User: How does this starting nanobody sit on its target, a septum formation family protein from Demequina?

Target: MRARILAPIALLGFVTTSLTGCSTIQGILEGPVLQDFEVGQCLDTDGVVSGDATQTGTIPVVDCTEAHDAEVYYVSETTDTEFDEDALYDEVKQACDDEFEDYVGVAYVDSSIYISTMFPTQDSWDVDDRQLVCLLTVDEDVTQSFAGSGL

Starting nanobody: QVQLQESGGGLVQAGESLRLSCAASGGKSKIQNMGWFRQAPGKEREFVASINRIFGSTYAMDFVKGRFTISRDNSKNTLYLQMNSLKPEDTAVYYCAAGPGWPLSSNLERYRYWGQGTQVTVSS

In silico complex, binder last:
């Protein structure tokens, strides 16, 4: 599971061990930082640290009894072999529409909860992001999971 | 329901600047991405730039890079477009748009909500 977290991860490929004083550690520093999501995670989307203007931050995962405004309800990986933004959107949207009622307990048209999608950007695709994620989102923080809530 | 209202358009001379504003009402779940589109007379509506609520990331077309800056004040639910070095070919109606998805997109279909537009006219 991945997020569209684009970080200036400097890739030097390397190393090491105790260290090096060499150039910056590059393996994770030149590409986007991918966040792995799991079904049932509760997220505080207002808690992303400032300076994340390039989608390079991480969204805090919090205990579902703490204040949050999003919850992961579906995760998969696309089998597409080429980046196509519209195709990725259509695929994840279909999955989010299909999985909503089973997770929440009511149909989307009857729910007060909104769907939000996450899928790769070209930049994250280029570093092997293939994740499709469905989020439940609400406008005001809650302190409970939405699973089976009928909300 | 989301309502979007643009302001700040007008008549300016080539080389001058304008700042457009778009006041949004509605919950953050529906306005995760906001953007500007424009439509010149006789042309199709075209993407200018967009910005994401959570990360503050932006996406802009090459024809405006370096001249236009998109920004957003989430506490006021207000989107801005600072337009510098304006050219006669920037003359258009400018539309504010909003949608719920996270990756930024130039695709009109990802923006569910639209303002009524504000006219920008750049004379030579």
């Amino acid at each position: 599971m991945r997020a569209r977290i684009l970080a200036p991860i400097a890739l030097l490929g390397f190393v090491t061990t105790s260290l090096t004083g060499c150039s910056t550690i590059q393996g994770i520093l030149e590409g986007p930082v991918l966040q792995d999501f799991e079904v049932g995670q509760c997220l505080d989307t207002d808690g992303v640290v400032s300076g994340d203007a390039t989608q390079t931050g991480t969204i805090p995962v919090v205990d579902c009894t703490e204040a949050h405004d999003a919850e992961v309800y579906y995760v998969s990986e696309t089998t597409d072999t080429e980046f196509d933004e519209d195709a990725l959107y259509d695929e994840v949207k279909q999955a989010c529409d299909d999985e909503f009622e089973d997770y929440v307990g009511v149909a989307y048209v009857d729910s007060s909860i909104y769907i939000s999608t996450m899928f790769p950007t070209q930049d994250s695709w280029d570093v092997d992001d293939r994740q499709l994620v469905c989020l439940l989102t609400v406008d005001e923080d809650v302190t409970q999971s939405f699973a089976g809530s009928g909300l | 329901q989301v309502q979007l209202q643009e302001s700040g358009g007008g008549l300016v001379q080539a080389g001058e600047s304008l700042r457009l504003s778009c006041a949004a009402s509605g919950g953050k779940s529906k306005i995760q991405n906001m953007g500007w589109f424009r439509q010149a007379p006789g042309k199709e509506r075209e993407f200018v730039a967009s910005i994401n609520r959570i990360f503050g990331s932006t996406y802009a077309m090459d024809f405006v890079k370096g001249r236009f800056t998109i920004s957003r004040d989430n506490s006021k639910n207000t989107l801005y477009l600072q337009m510098n070095s304006l050219k006669p070919e920037d003359t258009a109606v400018y539309y504010c748009a909003a949608g719920p998805g996270w990756p930024l997109s130039s695709n009109l279909e990802r923006y569910r909500y639209w303002g009524q537009g504000t006219q920008v006219t750049v004379s030579s």

Advisor: All structures and outcomes here are computed predictions, not measurements. Numbering runs sequentially along each chain, without an antibody scheme.

In CDR1, Lys28 forms salt bridges with target Asp46 and Asp69, while Ser29 hydrogen-bonds to target Thr137 and Asp139. In CDR2, Arg53 pairs with target Asp46, and Ile54 and Phe55 lie around target Val48. CDR3 sets Trp102 against target Met118 and Leu135, while its Ser105, Asn107 and Arg110 meet target Glu85 and Asp86. This design is the current lead.

User: Would Ile54Arg + Pro103Met hurt how it sticks to the target?

Advisor: Yes, it's predicted to hurt badly. In the lead, Ile54 rests on target Thr45 and Val48, and Pro103 on target Phe119 and Thr121. A long, charged arginine may suit the first patch poorly, but the variant has no reliable pose to show new contacts.

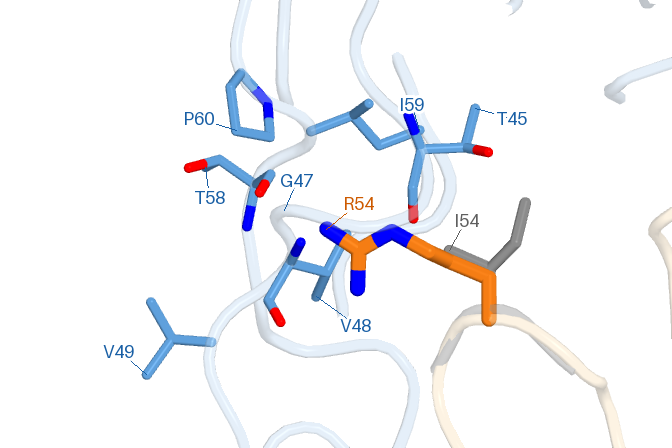
Ile54Arg overlaid on the lead's pose, with the old side chain gray, the new one orange, and target residues including Thr45, Val48 and Ile59 blue. These views use one predicted model apiece and draw its polar contacts as dashes; a bond that most other predictions lack is treated as absent in the text.

User: Does Ile54Tyr + Pro100Phe hurt binding?

Advisor: Yes, predicted binding weakens. Tyrosine may crowd target Thr45 and Val48, and replacing Pro100 may loosen a backbone that hydrogen-bonds to target Ser116. Both are inferences, since this design's placement is uncertain.

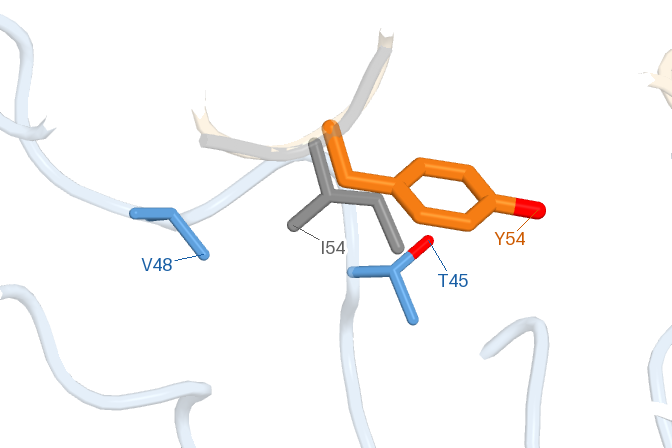
Ile54Tyr overlaid on the lead's pose, beside target Thr45 and Val48.

User: Relative to the current lead, is Gly27Leu + Arg110Lys tighter or looser?

Advisor: Much looser, as modelled. Gly27 only grazes target Asp139, whereas Arg110 bridges target Glu85 and Asp86 and leans on Tyr89. Lysine keeps the charge but lacks arginine's broad hydrogen-bonding tip. No dependable pose emerges, and either edit could be responsible.

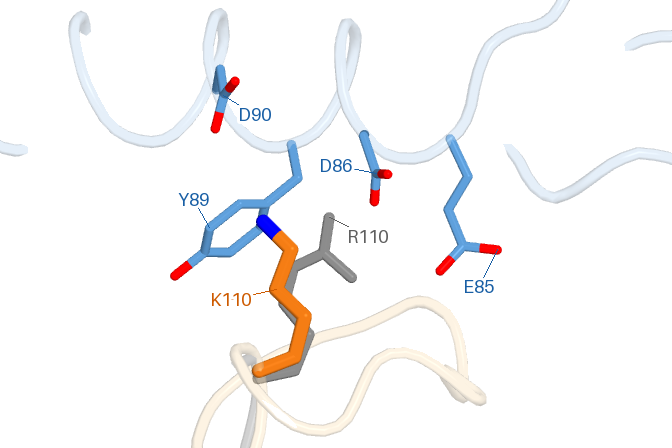
Arg110Lys overlaid on the lead's pose, near target Glu85, Asp86, Tyr89 and Asp90.

User: Would Ser29Asp + Asn107Met hurt the nanobody's hold?

Advisor: Yes, a large loss is expected. The new contacts are unresolved, but aspartate would bring negative charge beside target Asp139, and methionine cannot reproduce Asn107's hydrogen bond to target Asp86.

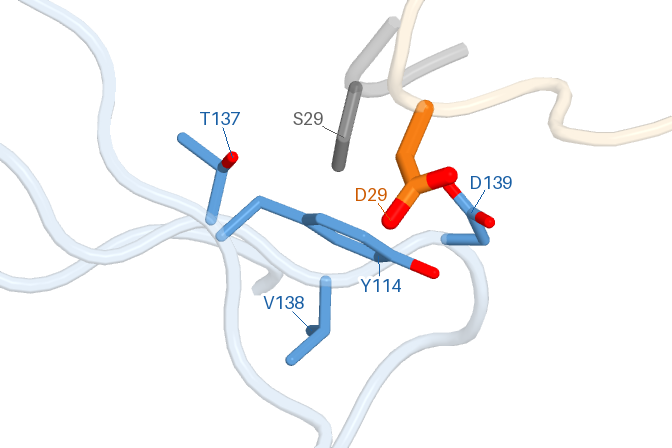
Ser29Asp overlaid on the lead's pose, near target Tyr114, Thr137 and Asp139.

User: Does Gly27His + Asn107Lys hurt binding?

Advisor: Yes, predicted binding falls sharply. Lysine looks like a reasonable partner for target Asp86, which Asn107 contacts, so charge doesn't explain this. Perhaps the binder needs glycine's flexibility or asparagine's shorter reach, but there is no trustworthy pose to check.

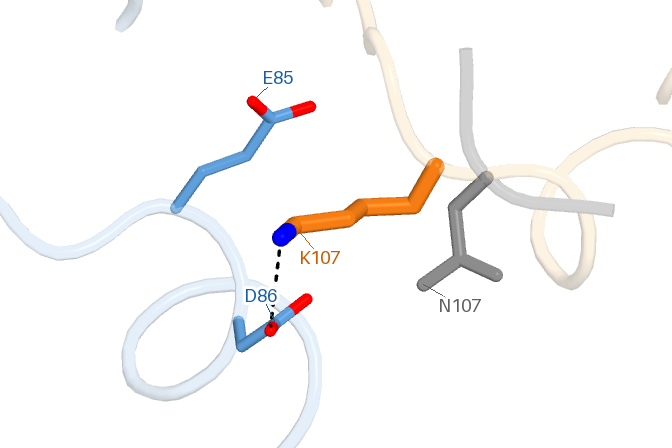
Asn107Lys with target Glu85 and Asp86.

User: Is Ser29Gly + Arg110His tighter or looser than the current lead?

Advisor: Looser, by prediction. Glycine removes the hydroxyl that bonds to target Thr137 and Asp139. Histidine, shorter than arginine and mostly neutral, probably cannot keep the salt bridges to target Glu85 and Asp86. Where this variant sits is unclear.

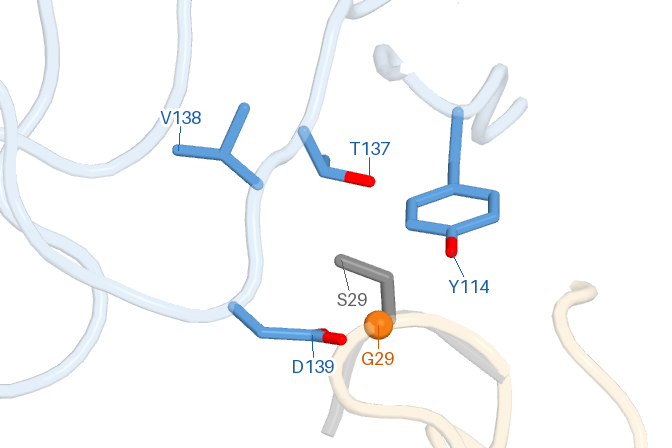
Ser29Gly overlaid on the lead's pose, near target Tyr114, Thr137 and Asp139.

User: Would Gly56Leu + Arg110Leu hurt how the binder sticks?

Advisor: Yes, it's predicted to hurt. Binder Gly56, in CDR2, has no lasting target contact, though it may help the loop turn. Leucine at 110 offers target Glu85 and Asp86 no opposite charge, a plausible cost, though the model settles on no pose.

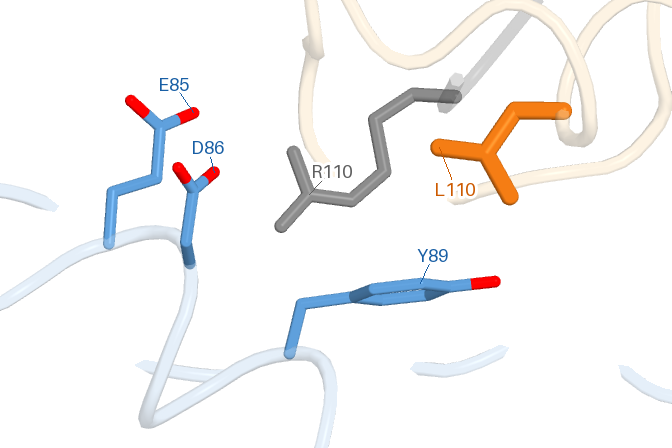
Arg110Leu with target Glu85, Asp86 and Tyr89.

User: Does Gly56Ala + Arg110Lys hurt binding?

Advisor: Yes, computed binding is weaker, again without a reliable placement. Every design replacing Arg110 so far loses ground, suggesting that target Glu85 and Asp86 prefer arginine. Each carries a second edit, however, and both lysine designs also remove a glycine.

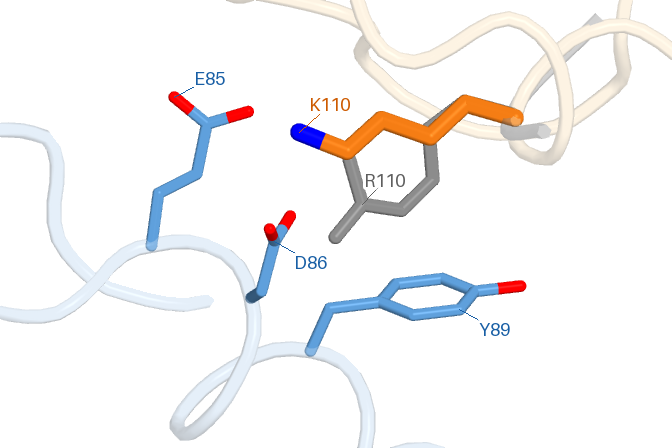
Arg110Lys overlaid on the lead's pose, near target Glu85, Asp86 and Tyr89.

User: Against the current lead, is Phe55Lys + Ser57Lys tighter or looser?

Advisor: Far looser, the predictions say. Phe55 covers target Val48, Gln55, Gly57 and Ile59, and binder Ser57 also touches that glutamine. The lysines cannot be placed with confidence, but this uncharged patch probably favors a ring, however acidic the target is elsewhere.

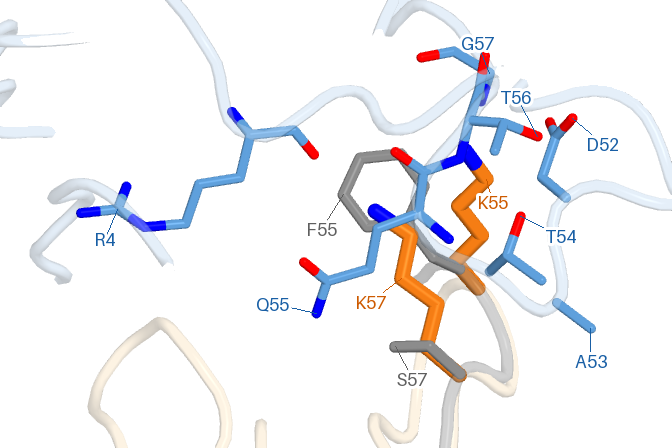
Phe55Lys + Ser57Lys overlaid on the lead's pose, near target Gln55, Thr56 and Gly57.

User: Would Arg53Gln + Leu104Phe weaken the hold?

Advisor: Yes, it's expected to weaken it greatly. Arg53 hydrogen-bonds to target Thr45 and forms a salt bridge with Asp46, which neutral glutamine cannot do. Leu104 only brushes target Gln55 and Glu85, and with the pose uncertain, phenylalanine's effect is unknown.

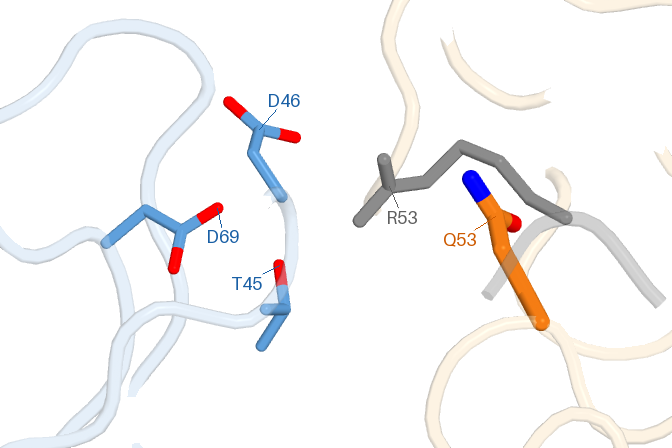
Arg53Gln with target Thr45, Asp46 and Asp69.

User: Does Gly27Val + Ser29Leu hurt binding?

Advisor: Yes, modelled binding drops steeply. Leucine has no hydroxyl for target Thr137 and Asp139, and branched valine may restrict CDR1 where glycine lets it bend. No firm pose confirms either idea.

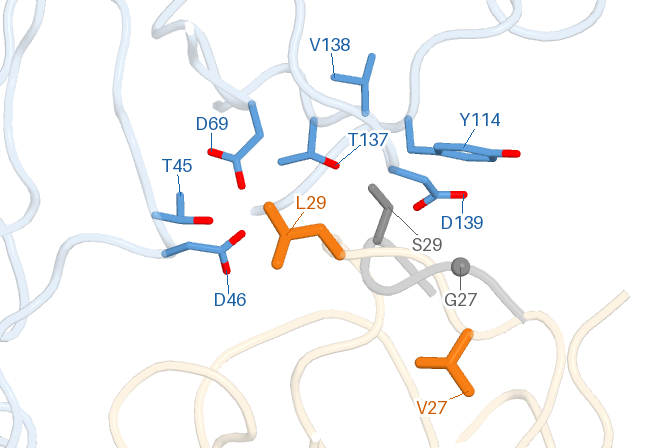
Gly27Val + Ser29Leu overlaid on the lead's pose, near target Tyr114, Thr137 and Asp139.

User: Is Ile54Val + Pro103Thr tighter or looser than the current lead?

Advisor: Much tighter, by prediction, so both edits carry forward into a new lead. The smaller Val54 keeps target Thr45 and trades Val48 for Ile59. Thr103 gives up target Thr121 but stays against Phe119 and hydrogen-bonds to its backbone, which proline's side chain cannot do.

Binder Trp102 also gains contact with target Leu43 and Ala70 and a hydrogen bond to Ser116. The loops seem to seat more closely, though neither edit can take sole credit.

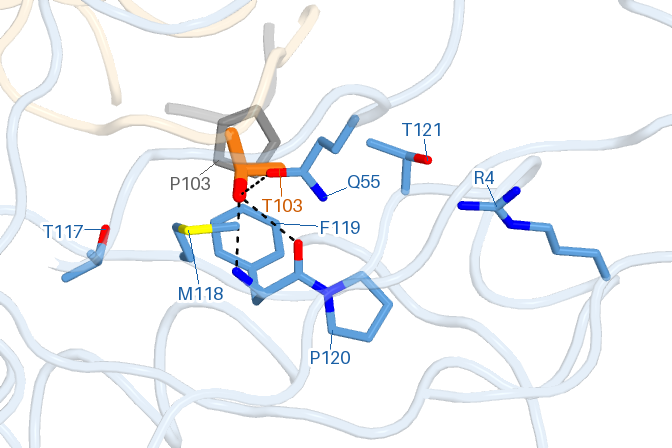
Pro103Thr with target Met118, Phe119, Pro120 and Thr121.

User: Would Lys30Phe + Pro100Leu hurt this new lead?

Advisor: Yes, it's predicted to hurt severely. Lys30 lies against target Tyr114, and Pro100's backbone bonds to target Ser116. Both designs replacing this proline lose a dependable pose, so its rigid ring may shape CDR3, although the partner edits could also be responsible.

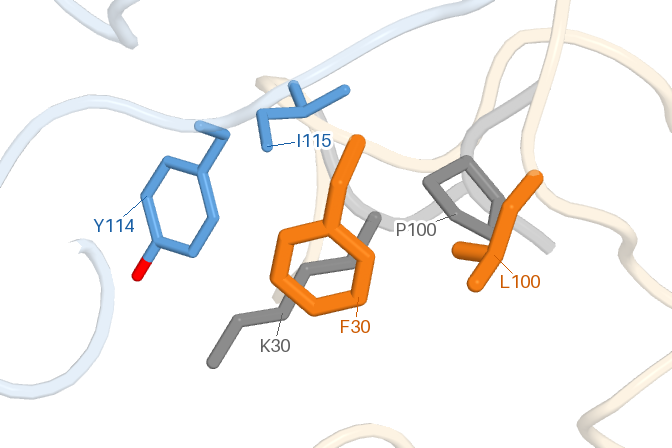
Lys30Phe + Pro100Leu with target Tyr114 and Ile115.

User: Does Ser29Thr + Thr103Val hurt binding?

Advisor: Yes, predicted binding is far weaker. Thr29 still bonds to target Asp139, but loses serine's hydrogen bonds to target Thr137 and the Val138 backbone, perhaps because its extra methyl crowds the site. Val103 touches target Met118 and Phe119 but has no hydroxyl for the latter's backbone.

The binder also shifts: Lys30 leaves target Tyr114, and Pro100 and Trp102 lose their backbone bonds to target Ser116 and Thr117, respectively.

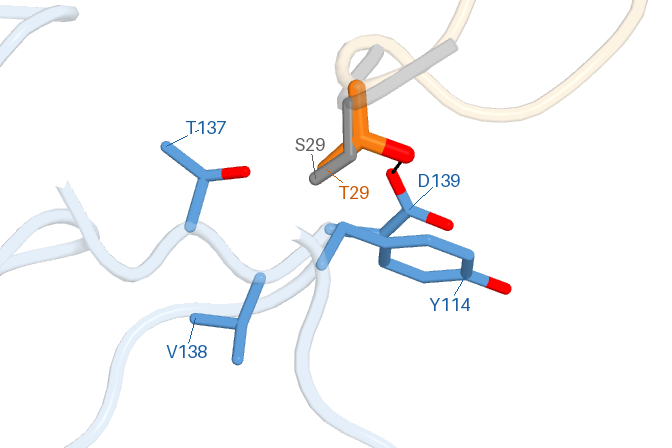
Ser29Thr with target Tyr114, Thr137, Val138 and Asp139.

User: Relative to the current lead, is Lys30Ser + Trp102Phe tighter or looser?

Advisor: Tighter, as modelled, and it becomes the current lead. Ser30 keeps only a glancing contact with target Tyr114. Phe102 gives up target Leu43, Ala70 and the hydrogen bond to Ser116, yet still nestles among target Ile59, Met118 and Leu135 and keeps its backbone bond to Thr117.

Binder Gln32 now bonds to target Ser116, and Gly101 takes over Pro100's backbone bond there. Binder Phe55 also picks up target Gly57. The smaller ring may let its neighbors settle, but the two edits' effects cannot be separated.

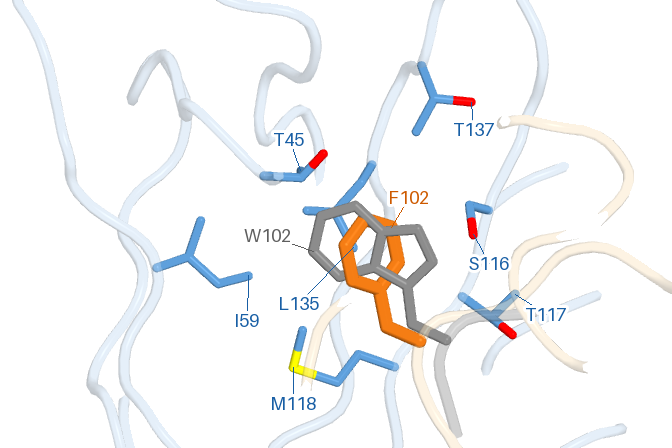
Trp102Phe with target Ile59, Ser116, Met118 and Leu135.

User: Would Phe55Gly + Ser105Leu hurt how it sticks?

Advisor: Yes, it's expected to hurt. Phe55 rests on target Thr56, Gly57, Ile59 and Met118, whereas glycine hardly reaches the surface. Leu105 swaps serine's hydrogen bond to target Glu85 for contact with Phe119.

Binder Ser106 now bonds to target Glu85, and Arg110 gains a salt bridge to target Asp90. These apparently fail to compensate, as binder Gln32 also loses target Ser116 and Phe102 loses target Ile59.

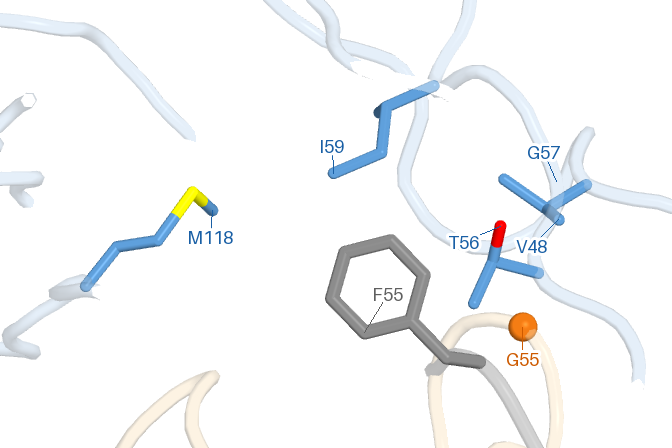
Phe55Gly with target Val48, Thr56, Gly57, Ile59 and Met118.

User: Which design comes out best overall?

Advisor: The one carrying Lys30Ser + Ile54Val + Trp102Phe + Pro103Thr. It is predicted to bind far better than the start, with a confidently modelled interface.

Final nanobody: QVQLQESGGGLVQAGESLRLSCAASGGKSSIQNMGWFRQAPGKEREFVASINRVFGSTYAMDFVKGRFTISRDNSKNTLYLQMNSLKPEDTAVYYCAAGPGFTLSSNLERYRYWGQGTQVTVSS

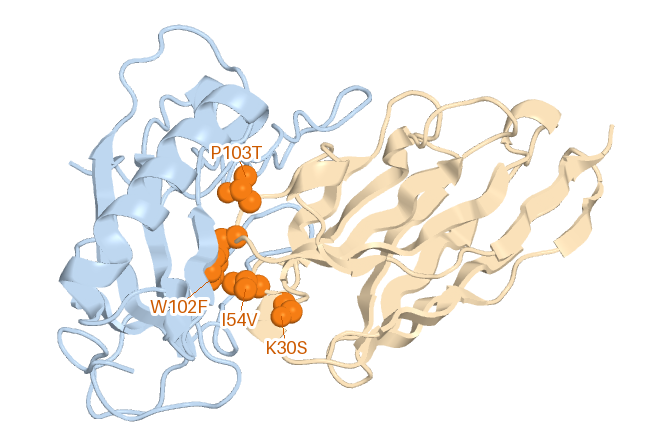
The final complex, with the target pale blue, the binder pale orange, and side chains that differ from the start as orange spheres.

User: What does this target want from a binder?

Advisor: The predictions favor a nonpolar center, with binder Val54 and the aromatic Phe55 and Phe102 covering the patch around target Ile59 and Met118. Beside it they favor small hydroxyl side chains: Ser29 for target Thr137 and Asp139, and Thr103 for the target's Phe119 backbone. Binder Gln32 and the Gly101 backbone hold target Ser116.

The target's acidic groups are met by positive or polar partners: Lys28 and Arg53 around target Asp46, Ser105 at target Glu85, and Asn107 and Arg110 at target Asp86.

The predictions disfavor designs that enlarge binder position 54, remove the ring at 55, or replace Ser29, Arg53, Pro100, Asn107, Arg110 or the glycines at 27 and 56. Because all edits come in pairs, these preferences at single positions remain inferences.